# Reshaping a Nanobody for a PH-Domain Protein: Swaps and Their Predicted Effects

Target, a PH domain-containing protein from Sphingomonadales: MSAREVLFVGDEKAGKEIADFVSTLLLEGEQVVIATKGIRDGCAFTNRRILIVNKQGLTGKKVEVLSIALRSITAFSVENSGTFDLDAELKVYGSGFNLVEMKFTKGYKLKPVADLLAQAIL

Starting nanobody: QVQLVESGGGLVQAGGSLRLSCAASGFTEIILQMAWYRQAPGKEREWVAAIDLGDGSTRYADSVKGRFTISRDNAKNTVYLQMNSLKPEDTAVYYCNVGTRKSPNIYTFYWGQGTQVTVSA

Here is the predicted structure of the unmutated complex.
């Protein structure tokens, strides 16, 4: 599995759309903790996994969801570039995939996401 | 080629009933679930009901429980939404959504074009 880049826009109201969309995939006892949406992408962090939502093609009528179990994550990093509208980059490494990169726009509060990941992998 | 054909929408008076259909064809991937969503003007698209095609279990949003019933015809890959006791707040475009498994870690979802349901007072 090659590296994947996802771009998010930190609007909590738009995140509800992502949370509702993935709700049909949730297992018993699984809850969305954090959800966020970008222009073509979205992400839901649950108490068990990361669900990355990506619209496919020009029409967006085909949507892919990548499921990454929290227990498969071995490391993560946070980097703040400051050179564009993007304030931070979150990289997630783990078993069964190589790398997932998540970029967040200015003003997005990344600490809750980092705390969730730290709690899950310790 | 993947196709989703929704039908059954229309205008109905409050208290009435409608039955929506979604026929899925052209899928080479295993279909895991079929679901209905709806979107009213100025609101976000919301989930309404889903059926798991493996075990047949059904789930409903609280706002429609007891009034709406999702069911399937596996021979035709068709899902139905029976909507009873309709209220003006059920007015929306209703979308069929089909979820498939592309690989162990990847789901693919397909949206239909939608069918309008209008419930008049």
């Amino acid at each position: 599995m090659s590296a994947r880049e996802v771009l998010f826009v930190g609007d909590e109201k738009a995140g509800k759309e992502i949370a509702d969309f993935v709700s049909t995939l949730l297992l018993e006892g699984e809850q969305v903790v954090i959800a966020t949406k970008g222009i073509r992408d979205g992400c839901a962090f649950t108490n068990r996994r990361i669900l990355i939502v990506n619209k496919q093609g020009l029409t967006g009528k085909k949507v892919e969801v990548l499921s990454i179990a929290l227990r498969s994550i071995t490391a993560f990093s946070v980097e703040n570039s400051g050179t564009f509208d993007l304030d931070a980059e979150l990289k997630v490494y783990g078993s069964g995939f190589n790398l997932v990169e998540m970029k967040f726009t200015k003003g997005y509060k990344l600490k809750p996401v980092a705390d969730l990941l730290a709690q899950a992998i310790l | 080629q993947v196709q989703l054909v929704e039908s059954g929408g229309g205008l109905v008076q409050a208290g009435g009933s409608l039955r929506l259909s979604c026929a899925a064809s052209g899928f080479t991937e295993i279909i895991l679930q079929m679901a209905w969503y709806r979107q009213a003007p100025g609101k976000e698209r919301e989930w309404v009901a889903a059926i798991d095609l493996g075990d047949g279990s059904t789930r409903y949003a609280d706002s429609v429980k007891g009034r709406f019933t999702i069911s399937r015809d596996n021979a035709k890959n068709t899902v139905y939404l029976q909507m009873n006791s309709l209220k003006p707040e059920d007015t929306a475009v209703y979308y069929c959504n089909v979820g498939t498994r592309k690989s162990p870690n990847i789901y693919t979802f397909y949206w239909g074009q939608g069918t309008q349901v209008t419930v008049s007072a």

The target may be one domain of a longer protein. Residues are numbered sequentially along each chain shown, so the nanobody numbers follow no antibody scheme.

The nanobody sits where a target helix, carrying Phe21, Thr24 and Leu25, lies beside a strand running from Lys62 to Ser67. Its third loop, CDR3, lines up with that strand. There, the binder's Asn105, Tyr107 and Phe109 form backbone-to-backbone hydrogen bonds with the target's Ser67, Val65 and Val63. Binder Lys102 makes a salt bridge with target Glu64, and binder Tyr107 hydrogen-bonds to target Arg49. On the helix side, binder Gln33 hydrogen-bonds to Thr24, and binder Tyr37 rests against Phe21.

Everything below, structures and effects alike, is computed by modelling the complex and judging its interface; nothing has been measured. The template is the best design so far, and each mutant is compared with it.

## Arg59→Asn

Arg59 lies in the binder's CDR2, and in the template it only grazes target Thr24. Suppose you're worried that swapping it for Asn might wreck binding. Should you be?

Yes, binding is predicted to worsen, and by a large margin. The mutant has no reliably modelled interface, so its new contacts can't be read. Asn is shorter and lacks Arg's positive charge, but such a faint starting contact doesn't explain so big a drop. The template stays as it is.

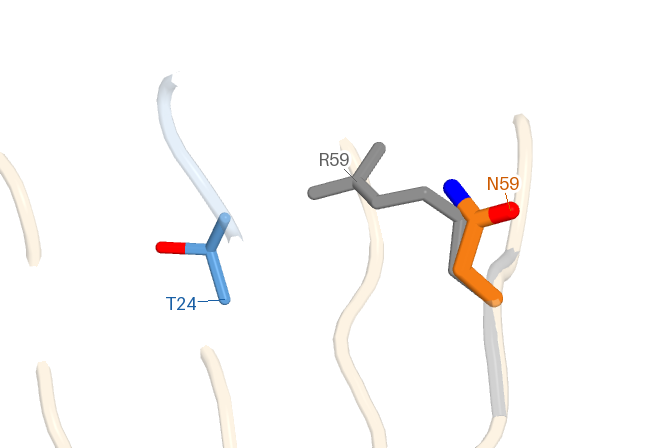
Arg59→Asn laid onto the earlier design's pose, near target Thr24; the old side chain is gray, the new one orange and the target's residues blue. The close-ups each come from a single predicted structure, whose polar contacts are dashed; the text counts only contacts that most of the models share.

## Thr108→Gln with Phe109→Val

These neighbors sit in CDR3. Thr108 lies against target Lys62. Phe109 packs among target Phe21, Leu25 and Val65, while its backbone pairs with Val63. Does changing both together hurt the binder's binding?

Yes, the pair is predicted to hurt it badly, and the template is kept. The model settles on no trustworthy arrangement for this mutant. Val is smaller than Phe and has no ring, so it probably fills less of the space between helix and strand. Still, the two swaps arrive together, and this result can't divide the blame.

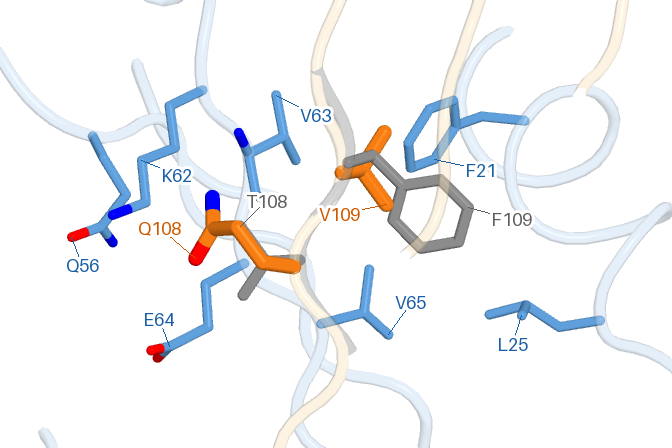
Thr108→Gln and Phe109→Val laid onto the earlier design's pose, with target Phe21, Leu25, Gln56, Lys62, Val63, Glu64 and Val65.

## Asn97→Gly with Phe109→Val

Phe109→Val returns, now paired with a swap at the start of CDR3. Asn97 has only a marginal contact with target Phe21, while Phe109 holds the packing and backbone pairing just described. What's the predicted binding outcome?

A large reduction, so the template doesn't change. Again the modelled interface is too uncertain to interpret. The shared Phe109→Val swap is a reasonable suspect, since it removes an aromatic ring from a greasy patch, but neither mutant tests it alone.

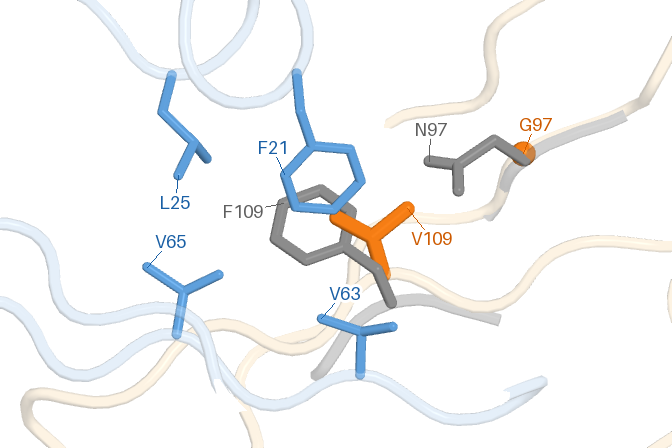
Asn97→Gly and Phe109→Val laid onto the earlier design's pose, with target Phe21, Leu25, Val63 and Val65.

## Thr108→Val

Here position 108 changes by itself. Thr108 packs against target Lys62 and makes no other listed contact. Does replacing it with Val improve binding, or is it a liability?

It is predicted to improve binding, and this mutant becomes the new template. Val108 rests on the same Lys62, so the contacts alone don't account for the gain. One possibility is that Val, similar in size to Thr but nonpolar, is better suited to lying along the carbon chain of Lys.

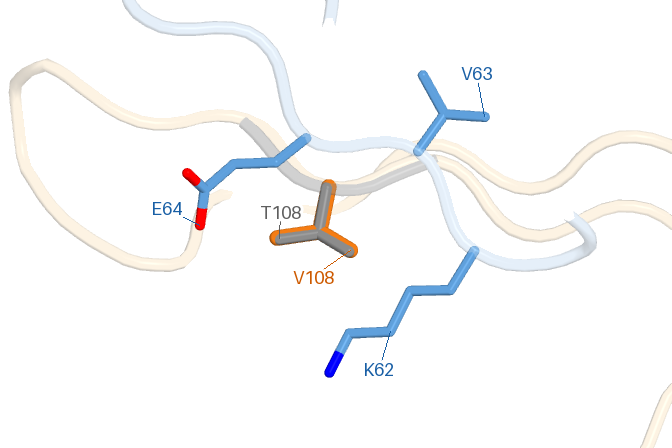
Thr108→Val, with target Lys62, Val63 and Glu64.

## Arg59→Thr

In the new template, Arg59 is more engaged than before: its side chain hydrogen-bonds to the backbone of target Thr24 and packs against that residue. Would the Thr59 mutant bind the target less well than the template?

Yes, much less well, according to the prediction, and the template is retained. No dependable pose emerges, so what Thr59 touches is unknown. Thr is much shorter than Arg and uncharged, which probably leaves it unable to replace Arg's reach toward the helix.

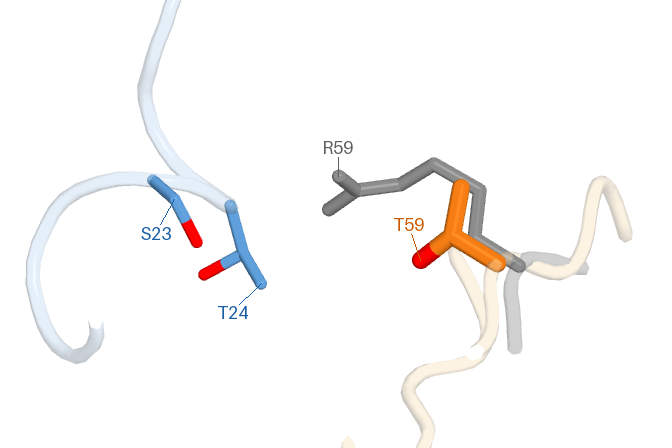
Arg59→Thr, with target Ser23 and Thr24.

## Gly99→Gln

Gly99 is a CDR3 residue with no lasting contact to the target. Filling an apparently idle position with a longer, polar side chain might seem harmless. Is there cause to worry that this swap wrecks binding?

There is: the predicted loss is large, and the template carries on unchanged. The model offers no clear interface for the mutant. Gln is far bulkier than Gly, so crowding is a plausible cause, though there are no readable contacts to confirm it.

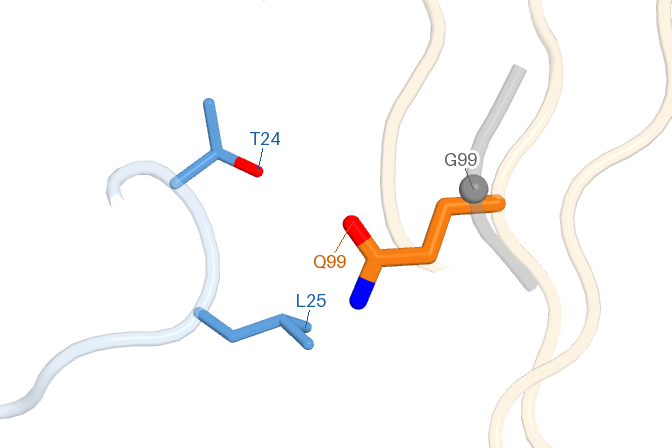
Gly99→Gln, with target Thr24 and Leu25.

## Asp52→Tyr

Asp52 belongs to CDR2 and has no steady contact with the target in the template. Does exchanging this small, negatively charged residue for a large aromatic one hurt the binder's binding?

No, it is predicted to help, and the Tyr52 mutant takes over as the template. Tyr52 now packs against target Thr24, giving CDR2 a contact that Asp52 lacks. The likely reason is size: the broad Tyr side chain offers more surface to the helix.

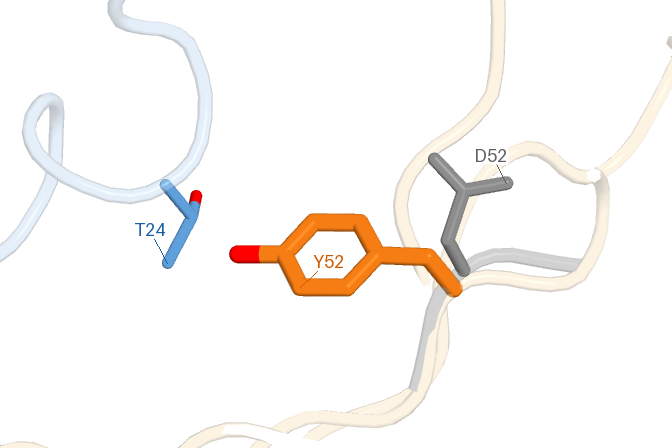
Asp52→Tyr, with target Thr24.

## Gly99→Gln, on the new template

The same swap is tried again, now with Val108 and Tyr52 in place. Gly99 still makes no steady contact of its own. What's the binding outcome this time?

Another large predicted reduction, leaving the template in place. This time the contacts can be read. Gln99 brushes target Thr24 and Leu25, but nearby Tyr107 loses its hydrogen bond to target Arg49 and its packing on Val65. The bulk of Gln may disturb a loop that works better with Gly there.

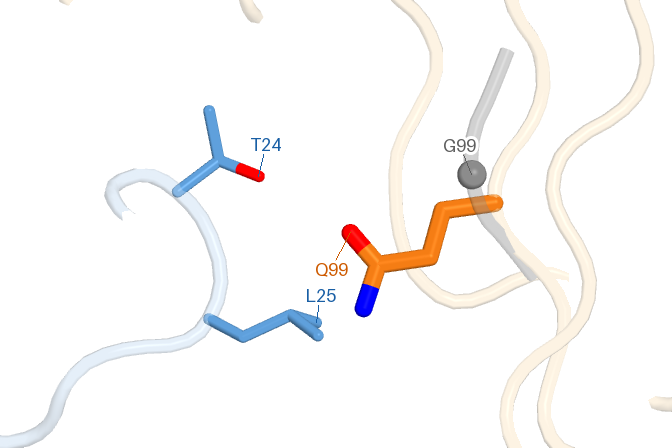
Gly99→Gln on the updated template, with target Thr24 and Leu25.

## Phe109→Ile

Phe109 now changes alone. In the template it packs on target Phe21, Leu25 and Val65, and its backbone pairs with Val63. Ile is also greasy, but it has no ring. Does the swap improve binding, or is it a liability?

It's a serious liability in the prediction, and the template keeps Phe109. Ile109 holds on to Phe21 and the backbone pairing, and it packs on Val63, but its packing on Leu25 and Val65 disappears. Tyr37 gains a hydrogen bond to the backbone of Phe21, which evidently doesn't compensate. Being hydrophobic seems not to be enough here; the size and flat ring of Phe probably matter too.

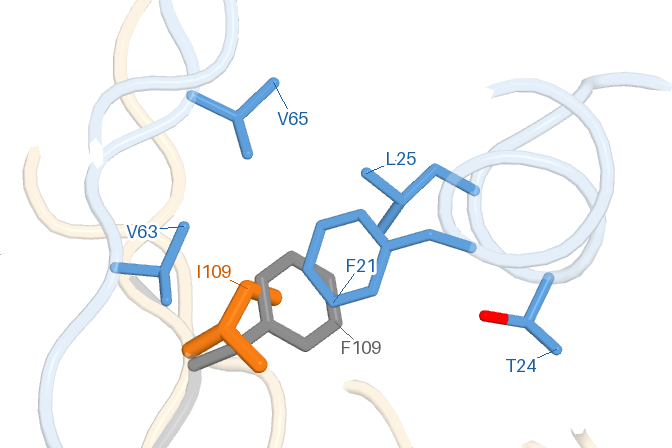
Phe109→Ile, with target Phe21, Thr24, Leu25, Val63 and Val65.

## Ile106→Leu

Ile106, also in CDR3, packs on target Glu64. Leu has the same number of carbons in a different branching pattern. Would the Leu106 mutant bind the target less well than the template?

No, about as well, by prediction; with no clear gain, the template stays. Leu106 keeps Glu64 and adds packing on target Leu66. Meanwhile binder Lys102 ends up near target Lys62, and two positive charges repel. The extra packing and the repulsion may roughly cancel.

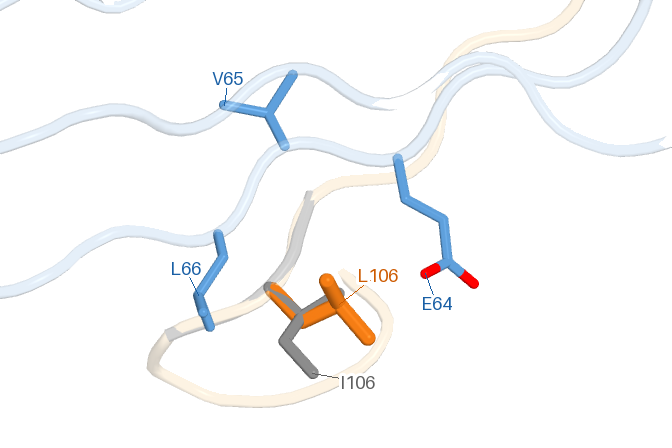
Ile106→Leu, with target Glu64, Val65 and Leu66.

## Gly99→Gln with Phe109→Ile

This mutant joins two swaps already seen separately on this same template. Gly99 has no steady target contact; Phe109 packs on target Phe21, Leu25 and Val65 and pairs with Val63. Should you worry that the combination wrecks binding?

Yes, a large loss is predicted, and the template is not replaced. Gln99 does better than before, hydrogen-bonding to target Thr24 and packing on Leu25. However, Gln33 loses its own hydrogen bond to Thr24, and Ile109 packs only on Phe21, though its backbone pairing survives. The new polar contact seems a poor trade for what is lost.

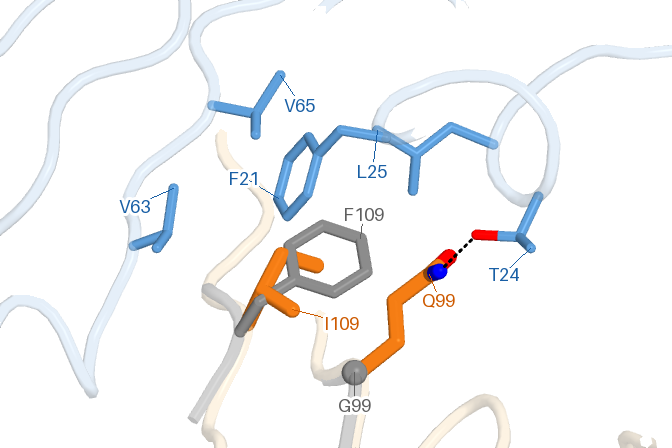
Gly99→Gln and Phe109→Ile, with target Phe21, Thr24, Leu25, Val63 and Val65.

## Phe109→Ser

Phe109 still fills the space between target Phe21, Leu25 and Val65. Does putting a small, polar Ser there hurt the binder's binding?

Yes, severely, the model predicts, so Phe109 remains in the template. The mutant yields no pose firm enough to describe. Ser has neither the bulk nor the greasy character to stand in for Phe among these residues, which probably explains the drop.

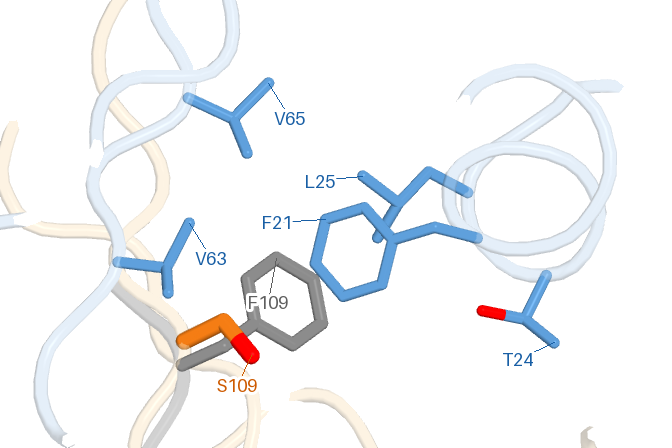
Phe109→Ser, with target Phe21, Thr24, Leu25, Val63 and Val65.

## Phe109→Gln

Gln is longer than Ser, so it restores some bulk, but it remains polar. It replaces the same Phe109, with the same packing on Phe21, Leu25 and Val65. What's the binding outcome?

A reduction, again predicted to be large, and the template holds. No reliable contacts can be listed. Added length apparently doesn't rescue the position, perhaps because a polar side chain is a poor match for greasy surroundings.

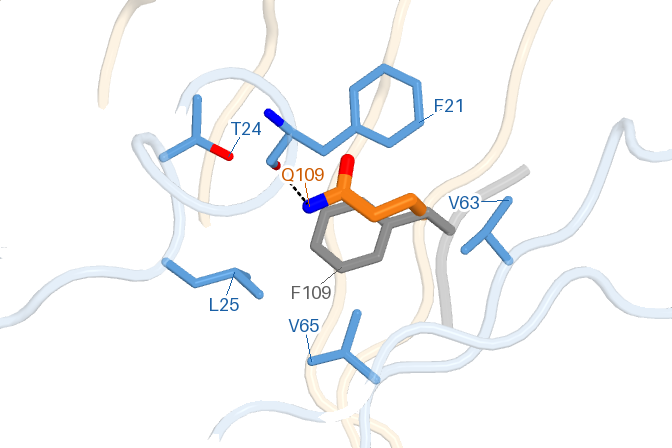
Phe109→Gln, with target Phe21, Thr24, Leu25, Val63 and Val65.

## Ile31→Val with Gln33→Val

Both positions lie in CDR1. Ile31 has no steady target contact, whereas Gln33 hydrogen-bonds to target Thr24. The double swap gives up that bond. Does it improve binding, or is it a liability?

It improves binding, by prediction, and the double mutant becomes the template. Val33 packs on Thr24 instead, while Val31 still touches nothing steadily. Elsewhere, side chains of Tyr37, Tyr52 and Arg59 gain hydrogen bonds to the backbone of Phe21, Thr24 and Ser23, respectively. These new bonds may outweigh the lost one, but the share owed to each swap is unresolved.

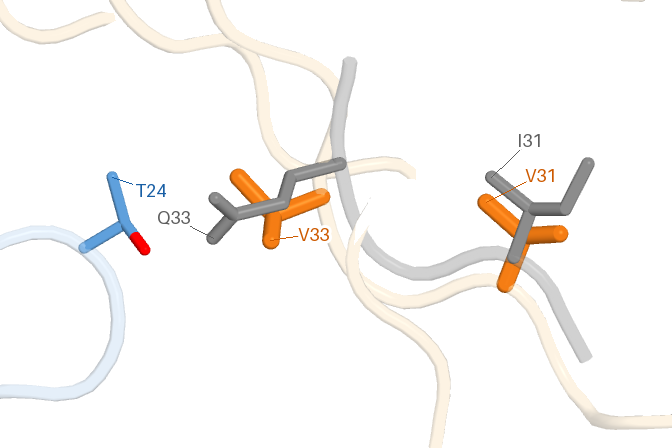
Ile31→Val and Gln33→Val, with target Thr24.

## Arg59→Ala with Ile106→Gly

Arg59 now hydrogen-bonds to the backbone of target Ser23, and Ile106 packs on target Glu64. This mutant cuts both side chains down to almost nothing. Would it bind the target less well than the template?

Yes, less well, in a plain predicted decline, so the template stands. Ala59 reaches nothing steadily, and Gly106 has only a slight contact with Val65. Asn105 also loses its side-chain hydrogen bond to the backbone of Ser67. Losing two contacting side chains probably weakens the interface, but the pair doesn't show which loss costs more.

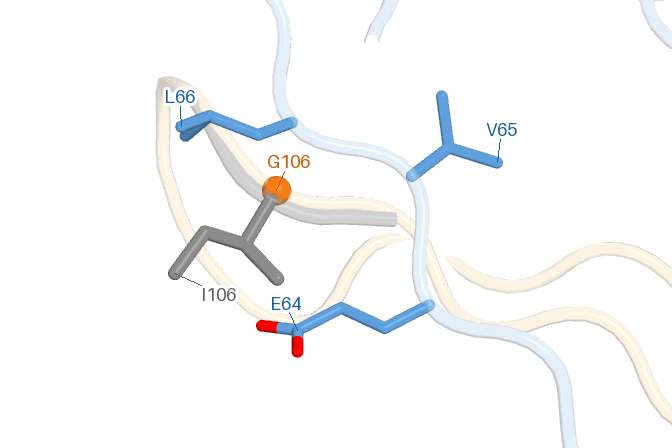
Ile106→Gly, from the mutant that also carries Arg59→Ala, with target Glu64, Val65 and Leu66.

## The final design

The best design overall is the last template, carrying Ile31→Val, Gln33→Val, Asp52→Tyr and Thr108→Val. It is predicted to bind far better than the starting nanobody, though whether it really binds is unknown.

Final nanobody: QVQLVESGGGLVQAGGSLRLSCAASGFTEIVLVMAWYRQAPGKEREWVAAIYLGDGSTRYADSVKGRFTISRDNAKNTVYLQMNSLKPEDTAVYYCNVGTRKSPNIYVFYWGQGTQVTVSA

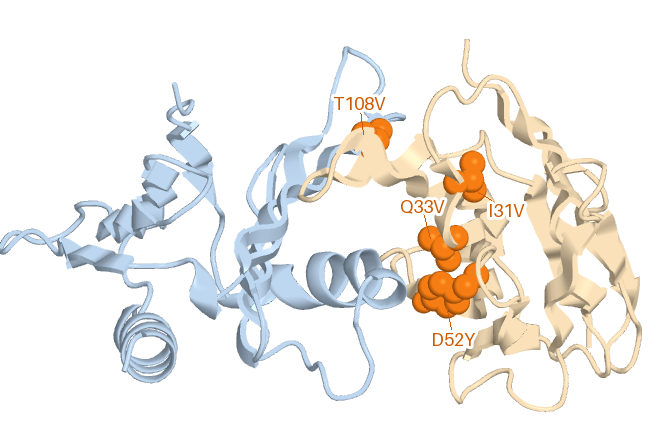
The whole final complex, with the target in pale blue, the binder in pale orange and the side chains that differ from the start as orange spheres.

## What this target wants from a binder

The predictions favor a CDR3 that pairs with the target's Lys62–Ser67 strand while filling the greasy space beside its helix. Binder position 109 is the clearest case: Phe is favored, and Ile, Ser and Gln each bring a large predicted loss. Val appears there only alongside other swaps, so its own effect is uncertain. Position 99 favors Gly; Gln does badly on two templates.

Around target Ser23 and Thr24, the predictions favor a large aromatic Tyr at 52 and a long, charged Arg at 59. Asn and Thr at 59 each fare far worse, while Ala is tested only with Gly106. Val at 33 looks compatible with Thr24, though its benefit isn't separated from that of Val31.

Against Lys62, Val at 108 is preferred to Thr, while Gln there is never tested alone. Position 106 accepts Ile or Leu about equally; Gly is doubtful, but its effect is tangled with the loss of Arg59. Untested contacts, including the Lys102 salt bridge with Glu64 and Tyr107's bond to Arg49, seem sensible to preserve. What the predictions advise avoiding is a shrunken or polar residue at 109, added bulk at 99 and a short side chain at 59.